# Mutational analysis of a minibinder against ALG13

The binder covers a largely helical surface of the UDP-N-acetylglucosamine transferase subunit ALG13 from Agaricomycotina, where hydrophobic side chains lie among charged and polar ones. The starting design is a three-helix minibinder of 75 residues.

Target sequence: MIAFVTVGSTTFDPLVEAAVSDEFLEALLDKGFKRLIVQRGRSDLKLKGIPESGNSVTLHRRGIDIELWKYKPSLRTEMEMSNLVISHAGSGTIIEALRLHKPLIVVPNPTLLDDHQQELAQALDGLGYLKTSTASDLARTLSTFDTEKIVTFPPIDGSRFARLVDEEVGYQ

Starting binder sequence: SLEEQKKELKPALIVIRDRFRRVFEEGKSDREEVRELYPMMKELHEKIKRVYPNPKFLEEFELLKVLVMLLAFSQ

Here is the predicted structure of the unmutated complex.
Amino acid sequence: MIAFVTVGSTTFDPLVEAAVSDEFLEALLDKGFKRLIVQRGRSDLKLKGIPESGNSVTLHRRGIDIELWKYKPSLRTEMEMSNLVISHAGSGTIIEALRLHKPLIVVPNPTLLDDHQQELAQALDGLGYLKTSTASDLARTLSTFDTEKIVTFPPIDGSRFARLVDEEVGYQ
Amino acid sequence: SLEEQKKELKPALIVIRDRFRRVFEEGKSDREEVRELYPMMKELHEKIKRVYPNPKFLEEFELLKVLVMLLAFSQ
């Protein structure tokens, strides 16, 4: 199984560092993951035991094959091949992962002053479409994450909503 | 009374219904229309919980509110 971690085009060092931590890699292995892809965005954080590279780095650590890189024009390939997506709370990334029916953990970046990321993540978690976490809780969230209990994100159909409104409040 | 509250909320629900039809079925809305829709739905959601207790209706409304939020902030 493949896990994909993305921070979009942002700097989110705590999530990147958590994604390659021993605790998280052990949780991944226990869940049957063998491969981890980390898109680190604008992070320049030097990670312990990981060589600096201009494009990408690959290594093997604690039973996991790890690939790290900063940017690609599209994340579609990584999302399609993955069995789990872990994302910052970017709405575009959330929409794409949910439409692909990927199990999704969302980690809002607490240093951003965009209060909509937290609100969005909490609403989707409350509806059962994803789980929210923090960088510090990531390994524990993964260990307790039951992908079989995730509600399938439905196709969007405006006529379906119109019928529900008409039925509930009456036609007019 | 409950019936008076239903009469008050019904026009707002019809506006939301029609805007959703345009956004998702006809593709005839602009970014400003989507951004305006979210705060309307957020305010309305809190009111309809007390007036329209049908769980299926409330779940669907919340899902569509969240979808509008996703679209408004991705633009």
């Amino acid at each position: 199984m493949i896990a994909f971690v993305t921070v979009g085009s942002t700097t989110f060092d705590p999530l990147v560092e958590a994604a390659v931590s021993d605790e998280f890699l052990e949780a991944l292995l226990d869940k049957g993951f063998k491969r981890l892809i980390v898109q680190r965005g604008r992070s320049d954080l030097k990670l312990k035991g990981i060589p600096e590279s201009g494009n990408s780095v690959t290594l093997h650590r604690r039973g996991i094959d790890i690939e790290l890189w900063k940017y690609k024009p599209s994340l579609r390939t990584e999302m399609e091949m993955s069995n789990l997506v872990i994302s910052h709370a970017g709405s575009g990334t959330i929409i794409e992962a949910l439409r692909l029916h990927k199990p999704l953990i969302v980690v809002p970046n607490p240093t951003l002053l965009d209060d909509h990321q937290q609100e969005l993540a909490q609403a989707l978690d409350g509806l059962g479409y994803l789980k929210t976490s923090t960088a510090s809780d990531l390994a524990r969230t993964l260990s307790t994450f039951d992908t079989e209990k995730i509600v399938t994100f439905p196709p969007i159909d405006g006529s379906r909503f119109a019928r529900l409104v008409d039925e509930e409040v009456g036609y007019q | 009374s409950l019936e008076e509250q239903k009469k008050e909320l019904k026009p707002a629900l019809i506006v939301i219904r029609d805007r959703f039809r345009r956004v998702f079925e006809e593709g005839k809305s602009d970014r400003e229309e989507v951004r305006e829709l979210y705060p309307m739905m957020k305010e309305l959601h809190e009111k309809i919980k007390r007036v329209y207790p049908n769980p299926k209706f409330l779940e669907e409304f919340e899902l569509l509110k969240v979808l509008v939020m996703l679209l408004a902030f991705s633009q």

All structures and binding outcomes here are computational predictions, not experimental measurements. Each variant is built from, and compared with, the best design so far, called the reference.

## L13K/E25D

The predicted effect of L13K/E25D is to reduce binding. In the reference, binder L13 grazes target V165 and V169, while loop residue E25 hydrogen-bonds to target S159. The variant cannot be placed reliably, so either a charge near the valines or the shorter reach of aspartate may be responsible.

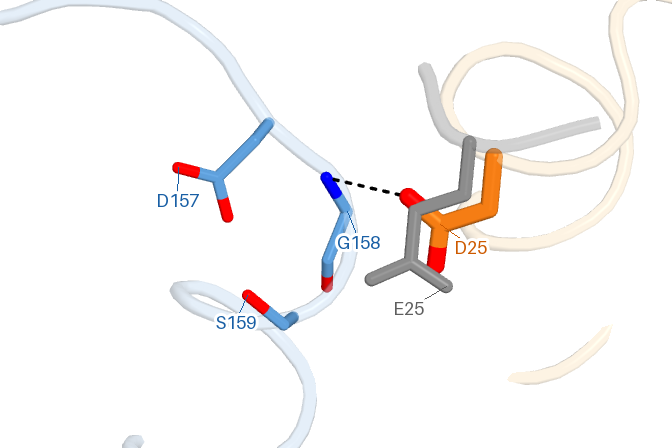
Binder E25D beside target D157, G158 and S159, with the old side chain gray, the new one orange and target residues blue. Dashes in these pictures mark polar contacts in a single prediction; some don't hold up in repeat predictions, and the text doesn't count them.

## F20H/L71Y

The modelled F20H/L71Y complex is about as tight as the reference, which is retained. Binder H20 preserves the packing of helix 1 against target F161, and Y71 in helix 3 newly reaches target I156. Binder E25, however, loses a hydrogen bond to target S159.

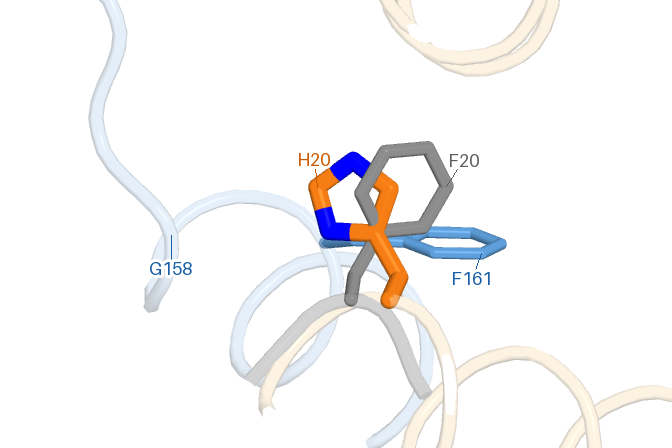
Binder F20H beside target G158 and F161.

## F57Y/L70W/F73A

According to the prediction, F57Y/L70W/F73A binds worse than the reference. On binder helix 3, F57 normally meets target L164, V165 and E168, L70 nestles against target I94, I95 and L120, and F73 touches target H116. Tryptophan may crowd its site, but the variant's pose is uncertain.

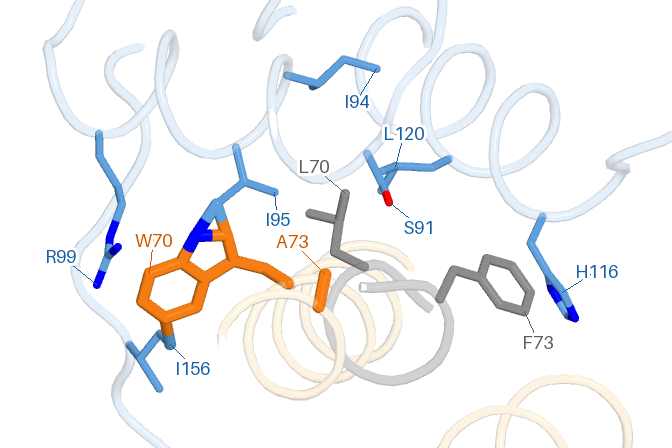
Binder L70W/F73A near target I94, I95, H116 and L120.

## L13Q/I14L/K42L

Assessed against the target, L13Q/I14L/K42L is predicted to bind less strongly than the reference. Binder L13 and I14 only brush the target, whereas K42 in helix 2 forms a salt bridge with target E119. Leucine cannot supply that charge, a plausible cost, although no dependable pose emerges.

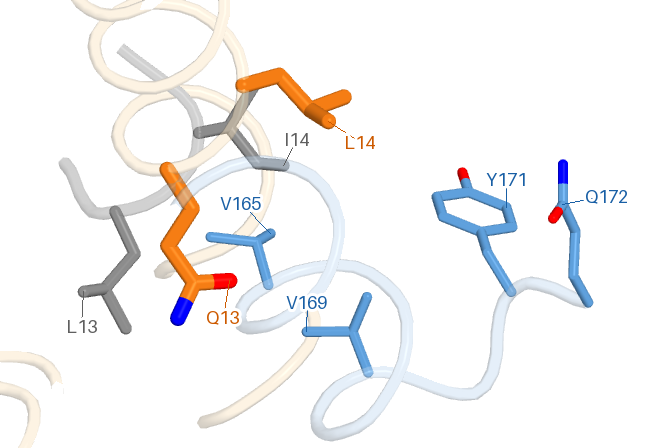
Binder L13Q/I14L near target V165, V169 and Q172.

## S1G/F73M/S74A

For S1G/F73M/S74A, computed binding is on par with the reference, and the mutations are not kept. Binder M73 reaches target S91 and Q117 as well as H116, the partner of the original phenylalanine. Binder positions 1 and 74 make little or no contact, and K10 loses its packing against target V169.

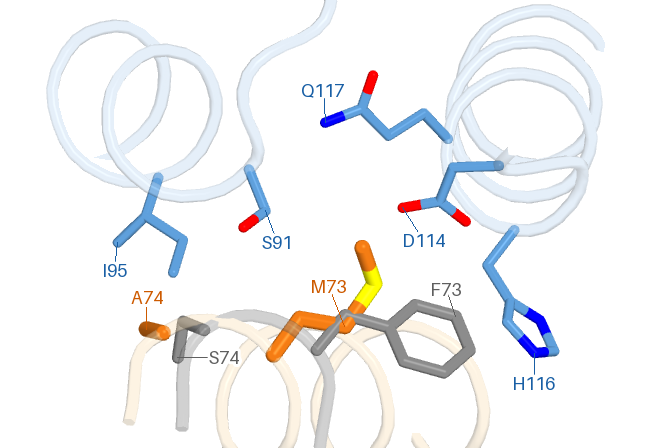
Binder F73M/S74A near target S91, I95, H116 and Q117.

## L13Q/F20L/E60V/F73A

L13Q/F20L/E60V/F73A sharply reduces predicted binding. It removes the binder rings facing target F161 and H116, along with the charge that pairs binder E60 with target R160. Without a reliable pose, and with four simultaneous mutations, the loss cannot be apportioned.

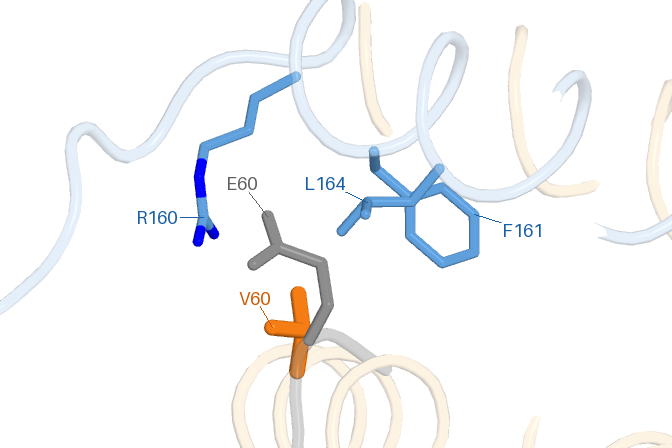
Binder E60V beside target R160, F161 and L164.

## E26N/M69R

The E26N/M69R complex is predicted to be about as tight as the reference, which stands. Binder M69 lies against target E119 and L120; arginine keeps the latter contact and hydrogen-bonds to target H116. Losses elsewhere, including the bond from binder Y38 to target E119, may offset this. Binder position 26 has no stable contact in either form.

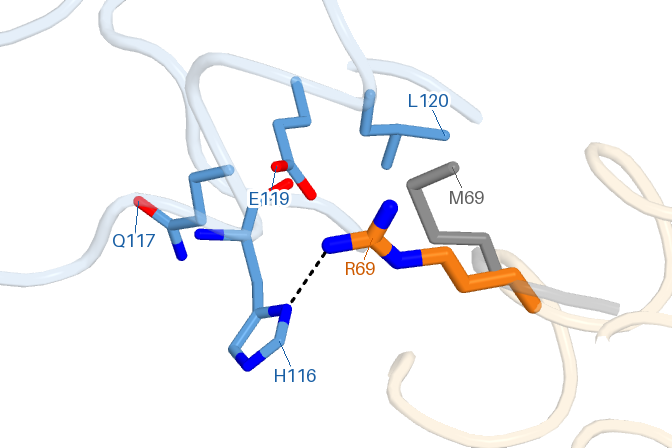
Binder M69R beside target H116, Q117, E119 and L120.

## R21V/L67I/L71Y/F73M

In the prediction, R21V/L67I/L71Y/F73M binds better than the reference and replaces it. Unlike the disengaged leucine, binder Y71 packs against target I95 and I156 and hydrogen-bonds to target R99. Binder M73 spans target H116, Q117 and L120, and its backbone bonds to target S91. Binder I67 retains the contacts with target F153 and I156, while V21 stays peripheral.

Broader packing plausibly explains the gain. However, L71Y and F73M each appeared earlier in neutral variants, so neither can be credited alone.

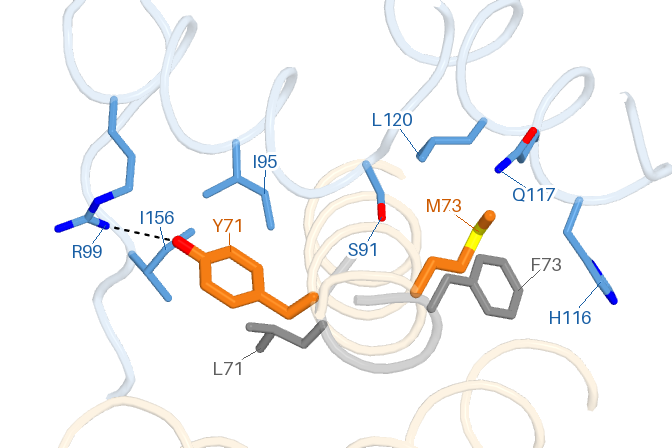
Binder L71Y/F73M near target S91, I95, R99, H116 and I156.

## K10R/V66E/Y71H/M73I

When modelled with the target, K10R/V66E/Y71H/M73I binds far less strongly than the reference. Binder V66 rests on target A123, L124 and L127, a nonpolar patch likely to disfavor glutamate. The variant also replaces the newly engaged binder Y71 and M73, and its unresolved pose leaves the cause open.

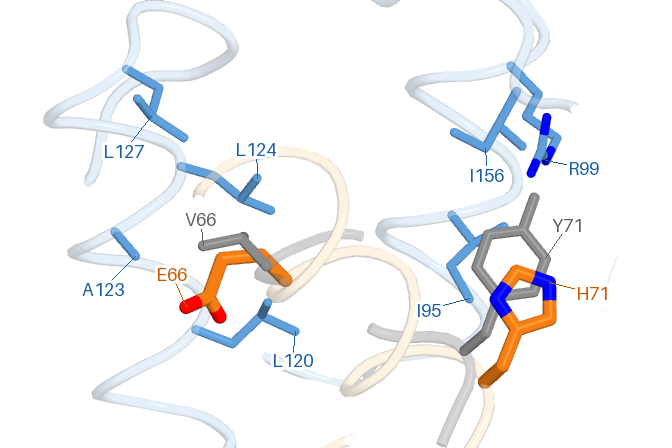
Binder V66E/Y71H near target I95, R99, A123, L124 and L127.

## L63K/S74A

For L63K/S74A, predicted binding is stronger than that of the reference, and both mutations are carried forward. Binder K63 only skims target L127 and Y129, where leucine packed against the latter. At binder position 74, alanine packs against target S91 in place of a backbone hydrogen bond. Binder L70 also gains contact with target L124, but these shifts do not clearly explain the improvement.

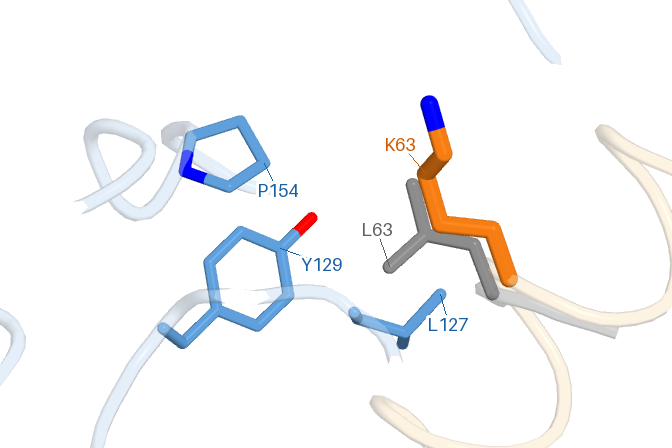
Binder L63K beside target L127, Y129 and P154.

## K7A/F20H/L64A

The effect of K7A/F20H/L64A is to boost predicted binding, making this variant the reference. Binder H20 and A64 both still touch target F161, though H20 gives up target I156 and G158. Binder position 7 makes no stable contact. Smaller side chains may accommodate target F161 more easily, but the contacts show no gain that would confirm this.

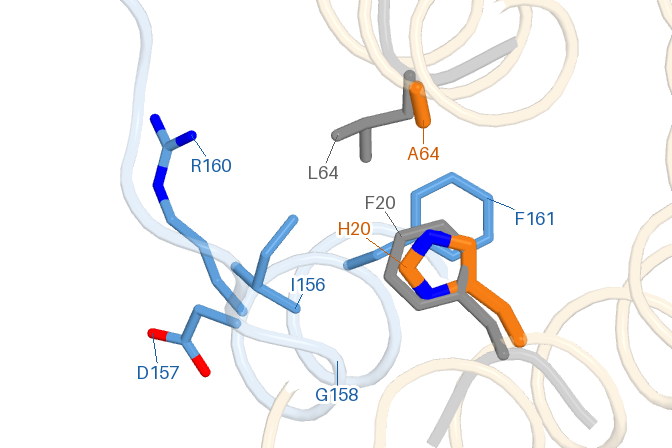
Binder F20H/L64A near target I156, G158 and F161.

## I16N/R17Q/F61R/I67F

The modelled I16N/R17Q/F61R/I67F complex is far less tight than the reference. Binder I16 and F61 ordinarily flank target F161, R17 pairs with target D166, and I67 meets target F153 and P154. No trustworthy pose results, but polar groups around an aromatic ring and a lost salt bridge are both likely penalties.

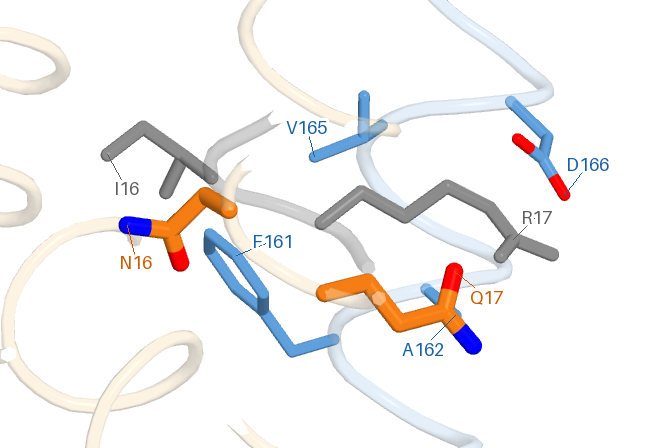
Binder I16N/R17Q, laid onto the reference pose, near target F161, A162, V165 and D166.

## K10T/M69I/M73Q

According to the prediction, K10T/M69I/M73Q binds worse than the reference. Binder T10 still touches target V169, but I69 loses target E119 and scarcely reaches L120. Binder Q73 trades packing against target H116, Q117 and L120 for a hydrogen bond to S91. That bond apparently does not compensate for the long, flexible methionines.

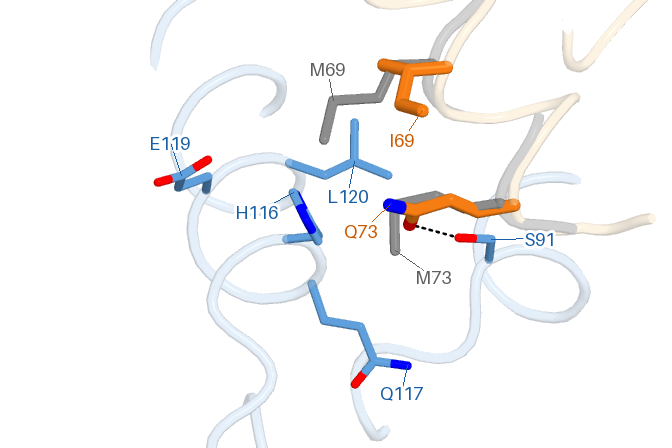
Binder M69I/M73Q near target S91, H116, Q117, E119 and L120.

## K10Q/F24L/F57Q/K63D

Assessed against the target, K10Q/F24L/F57Q/K63D is expected to bind far less strongly than the reference. Binder F24 normally covers target I156, and binder F57 covers target L164, V165 and E168. Removing both rings probably weakens hydrophobic packing, although the variant's placement is too uncertain to show it.

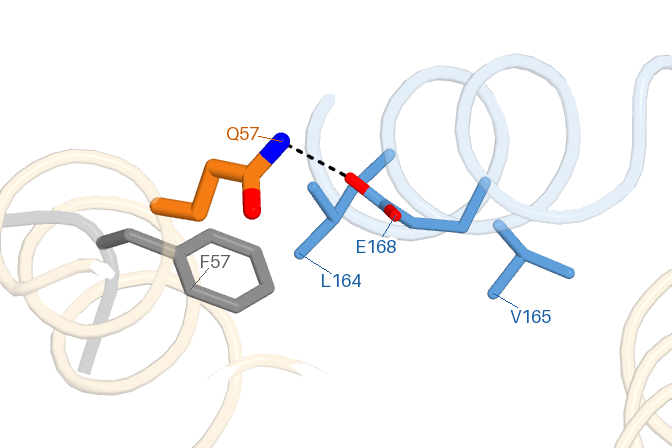
Binder F57Q beside target L164, V165 and E168.

## E60D/F61R/A64V

For E60D/F61R/A64V, computed binding is far weaker than that of the reference. Binder D60 keeps the salt bridge to target R160, and binder V64 still meets target F161. Binder R61, however, only grazes the ring that phenylalanine packed against. F61R is the likeliest cause, since both variants carrying it fall steeply, though neither isolates it.

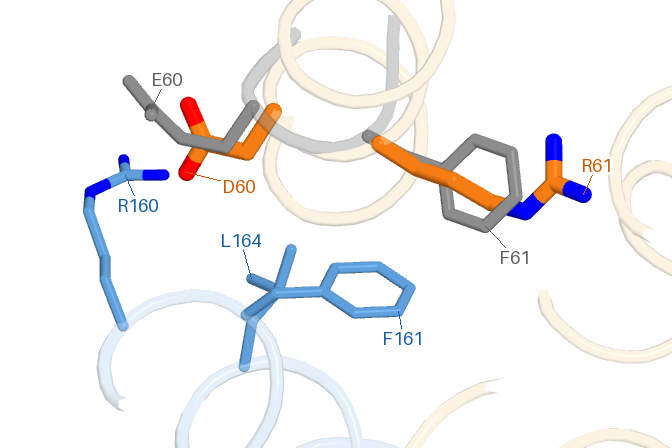
Binder E60D/F61R beside target R160, F161 and L164.

## E59K/M69R

E59K/M69R leaves predicted binding essentially as it was and is not adopted. Binder position 59 stays disengaged. Binder R69 retains methionine's contact with target L120, hydrogen-bonds to target H116 and forms a salt bridge with target E119. The cost of desolvating these groups may cancel their benefit.

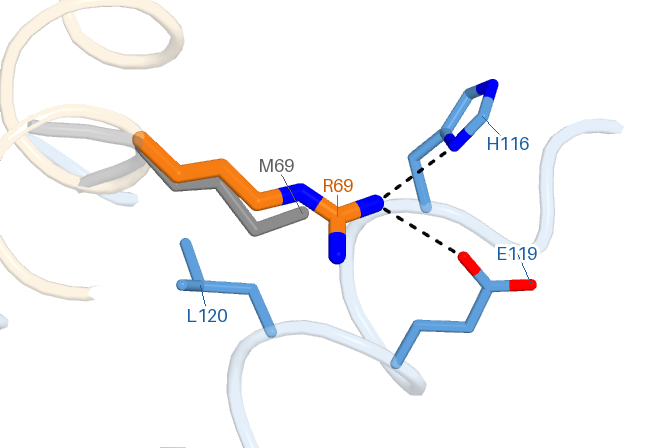
Binder M69R beside target H116, E119 and L120.

## K10Y/N54R

The K10Y/N54R complex is predicted to be less tight than the reference. Binder Y10 keeps target V169 and adds Q172, but R54 loses the hydrogen bond that the loop asparagine made to target E168. Binder Y52 and F57 also lose contact with target V169 and V165, respectively, suggesting that this edge loosens.

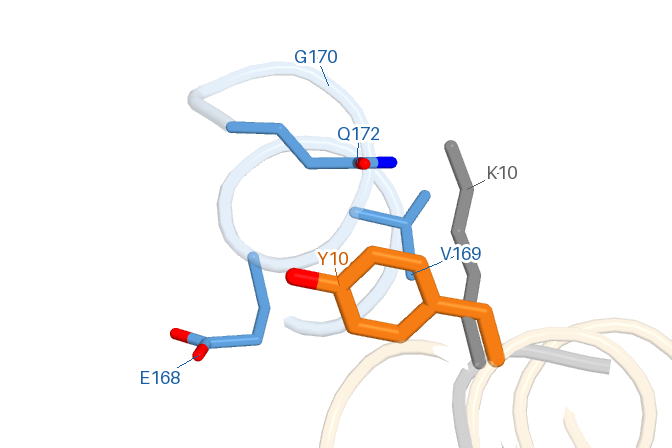
Binder K10Y near target E168, V169 and Q172.

## M41F/F61I/V66G

In the prediction, M41F/F61I/V66G binds far worse than the reference. Binder positions 41 and 61 both remain against target F161, though their fit may differ. Binder G66 loses most of valine's packing against target A123, L124 and L127, and glycine may also destabilize helix 3.

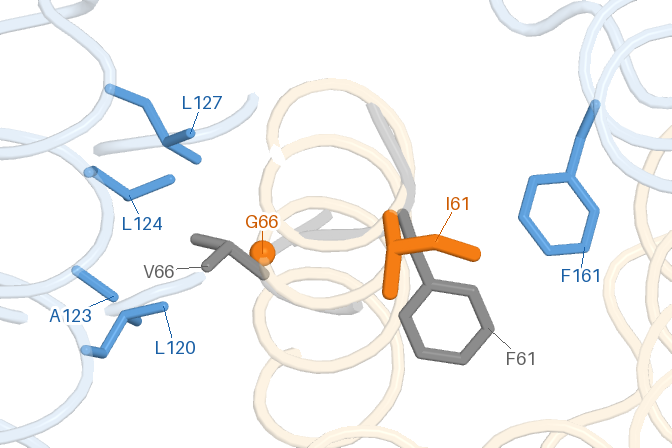
Binder F61I/V66G near target A123, L124, L127 and F161.

## K7A/F20H/R21V/L63K/L64A/L67I/L71Y/F73M/S74A

The best design combines R21V/L67I/L71Y/F73M, L63K/S74A and K7A/F20H/L64A. It is predicted to bind far better than the starting design, with a confidently modelled interface.

Final binder sequence: SLEEQKAELKPALIVIRDRHVRVFEEGKSDREEVRELYPMMKELHEKIKRVYPNPKFLEEFEKAKVIVMLYAMAQ

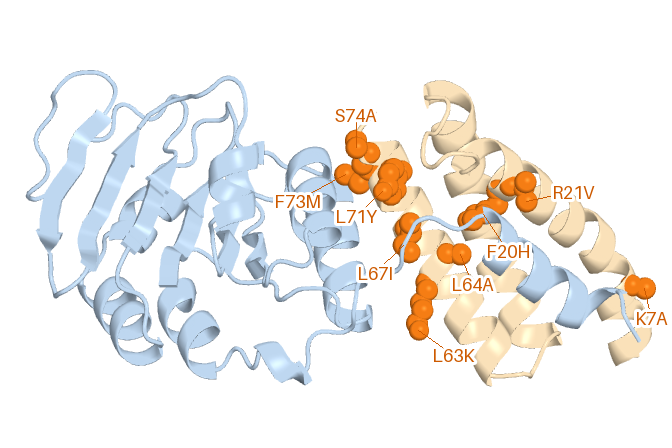
The final complex, with the target pale blue, the binder pale orange and side chains that differ from the start as orange spheres.

## What the target asks of a binder

The predictions favor a mostly nonpolar enclosure for target F161, formed by binder I16, M41 and F61, with room for histidine at 20 and alanine at 64. Along binder helix 3, they favor phenylalanine at 57 and aliphatic residues at 66, 67 and 70. The best design extends this packing with Y71 against target I95 and I156, and with methionines at 69 and 73 over target L120.

Around this core, it retains salt bridges from binder R17, K42 and E60 to target D166, E119 and R160, respectively, and the hydrogen bond from binder N54 to target E168. Extra polar bonds from arginine at 69 bring no evident predicted gain.

Because the mutations come in groups, individual liabilities remain inferences. The predictions nevertheless argue against arginine at binder position 61, glutamate or glycine at 66, lysine or glutamine at 13, and alanine at 73.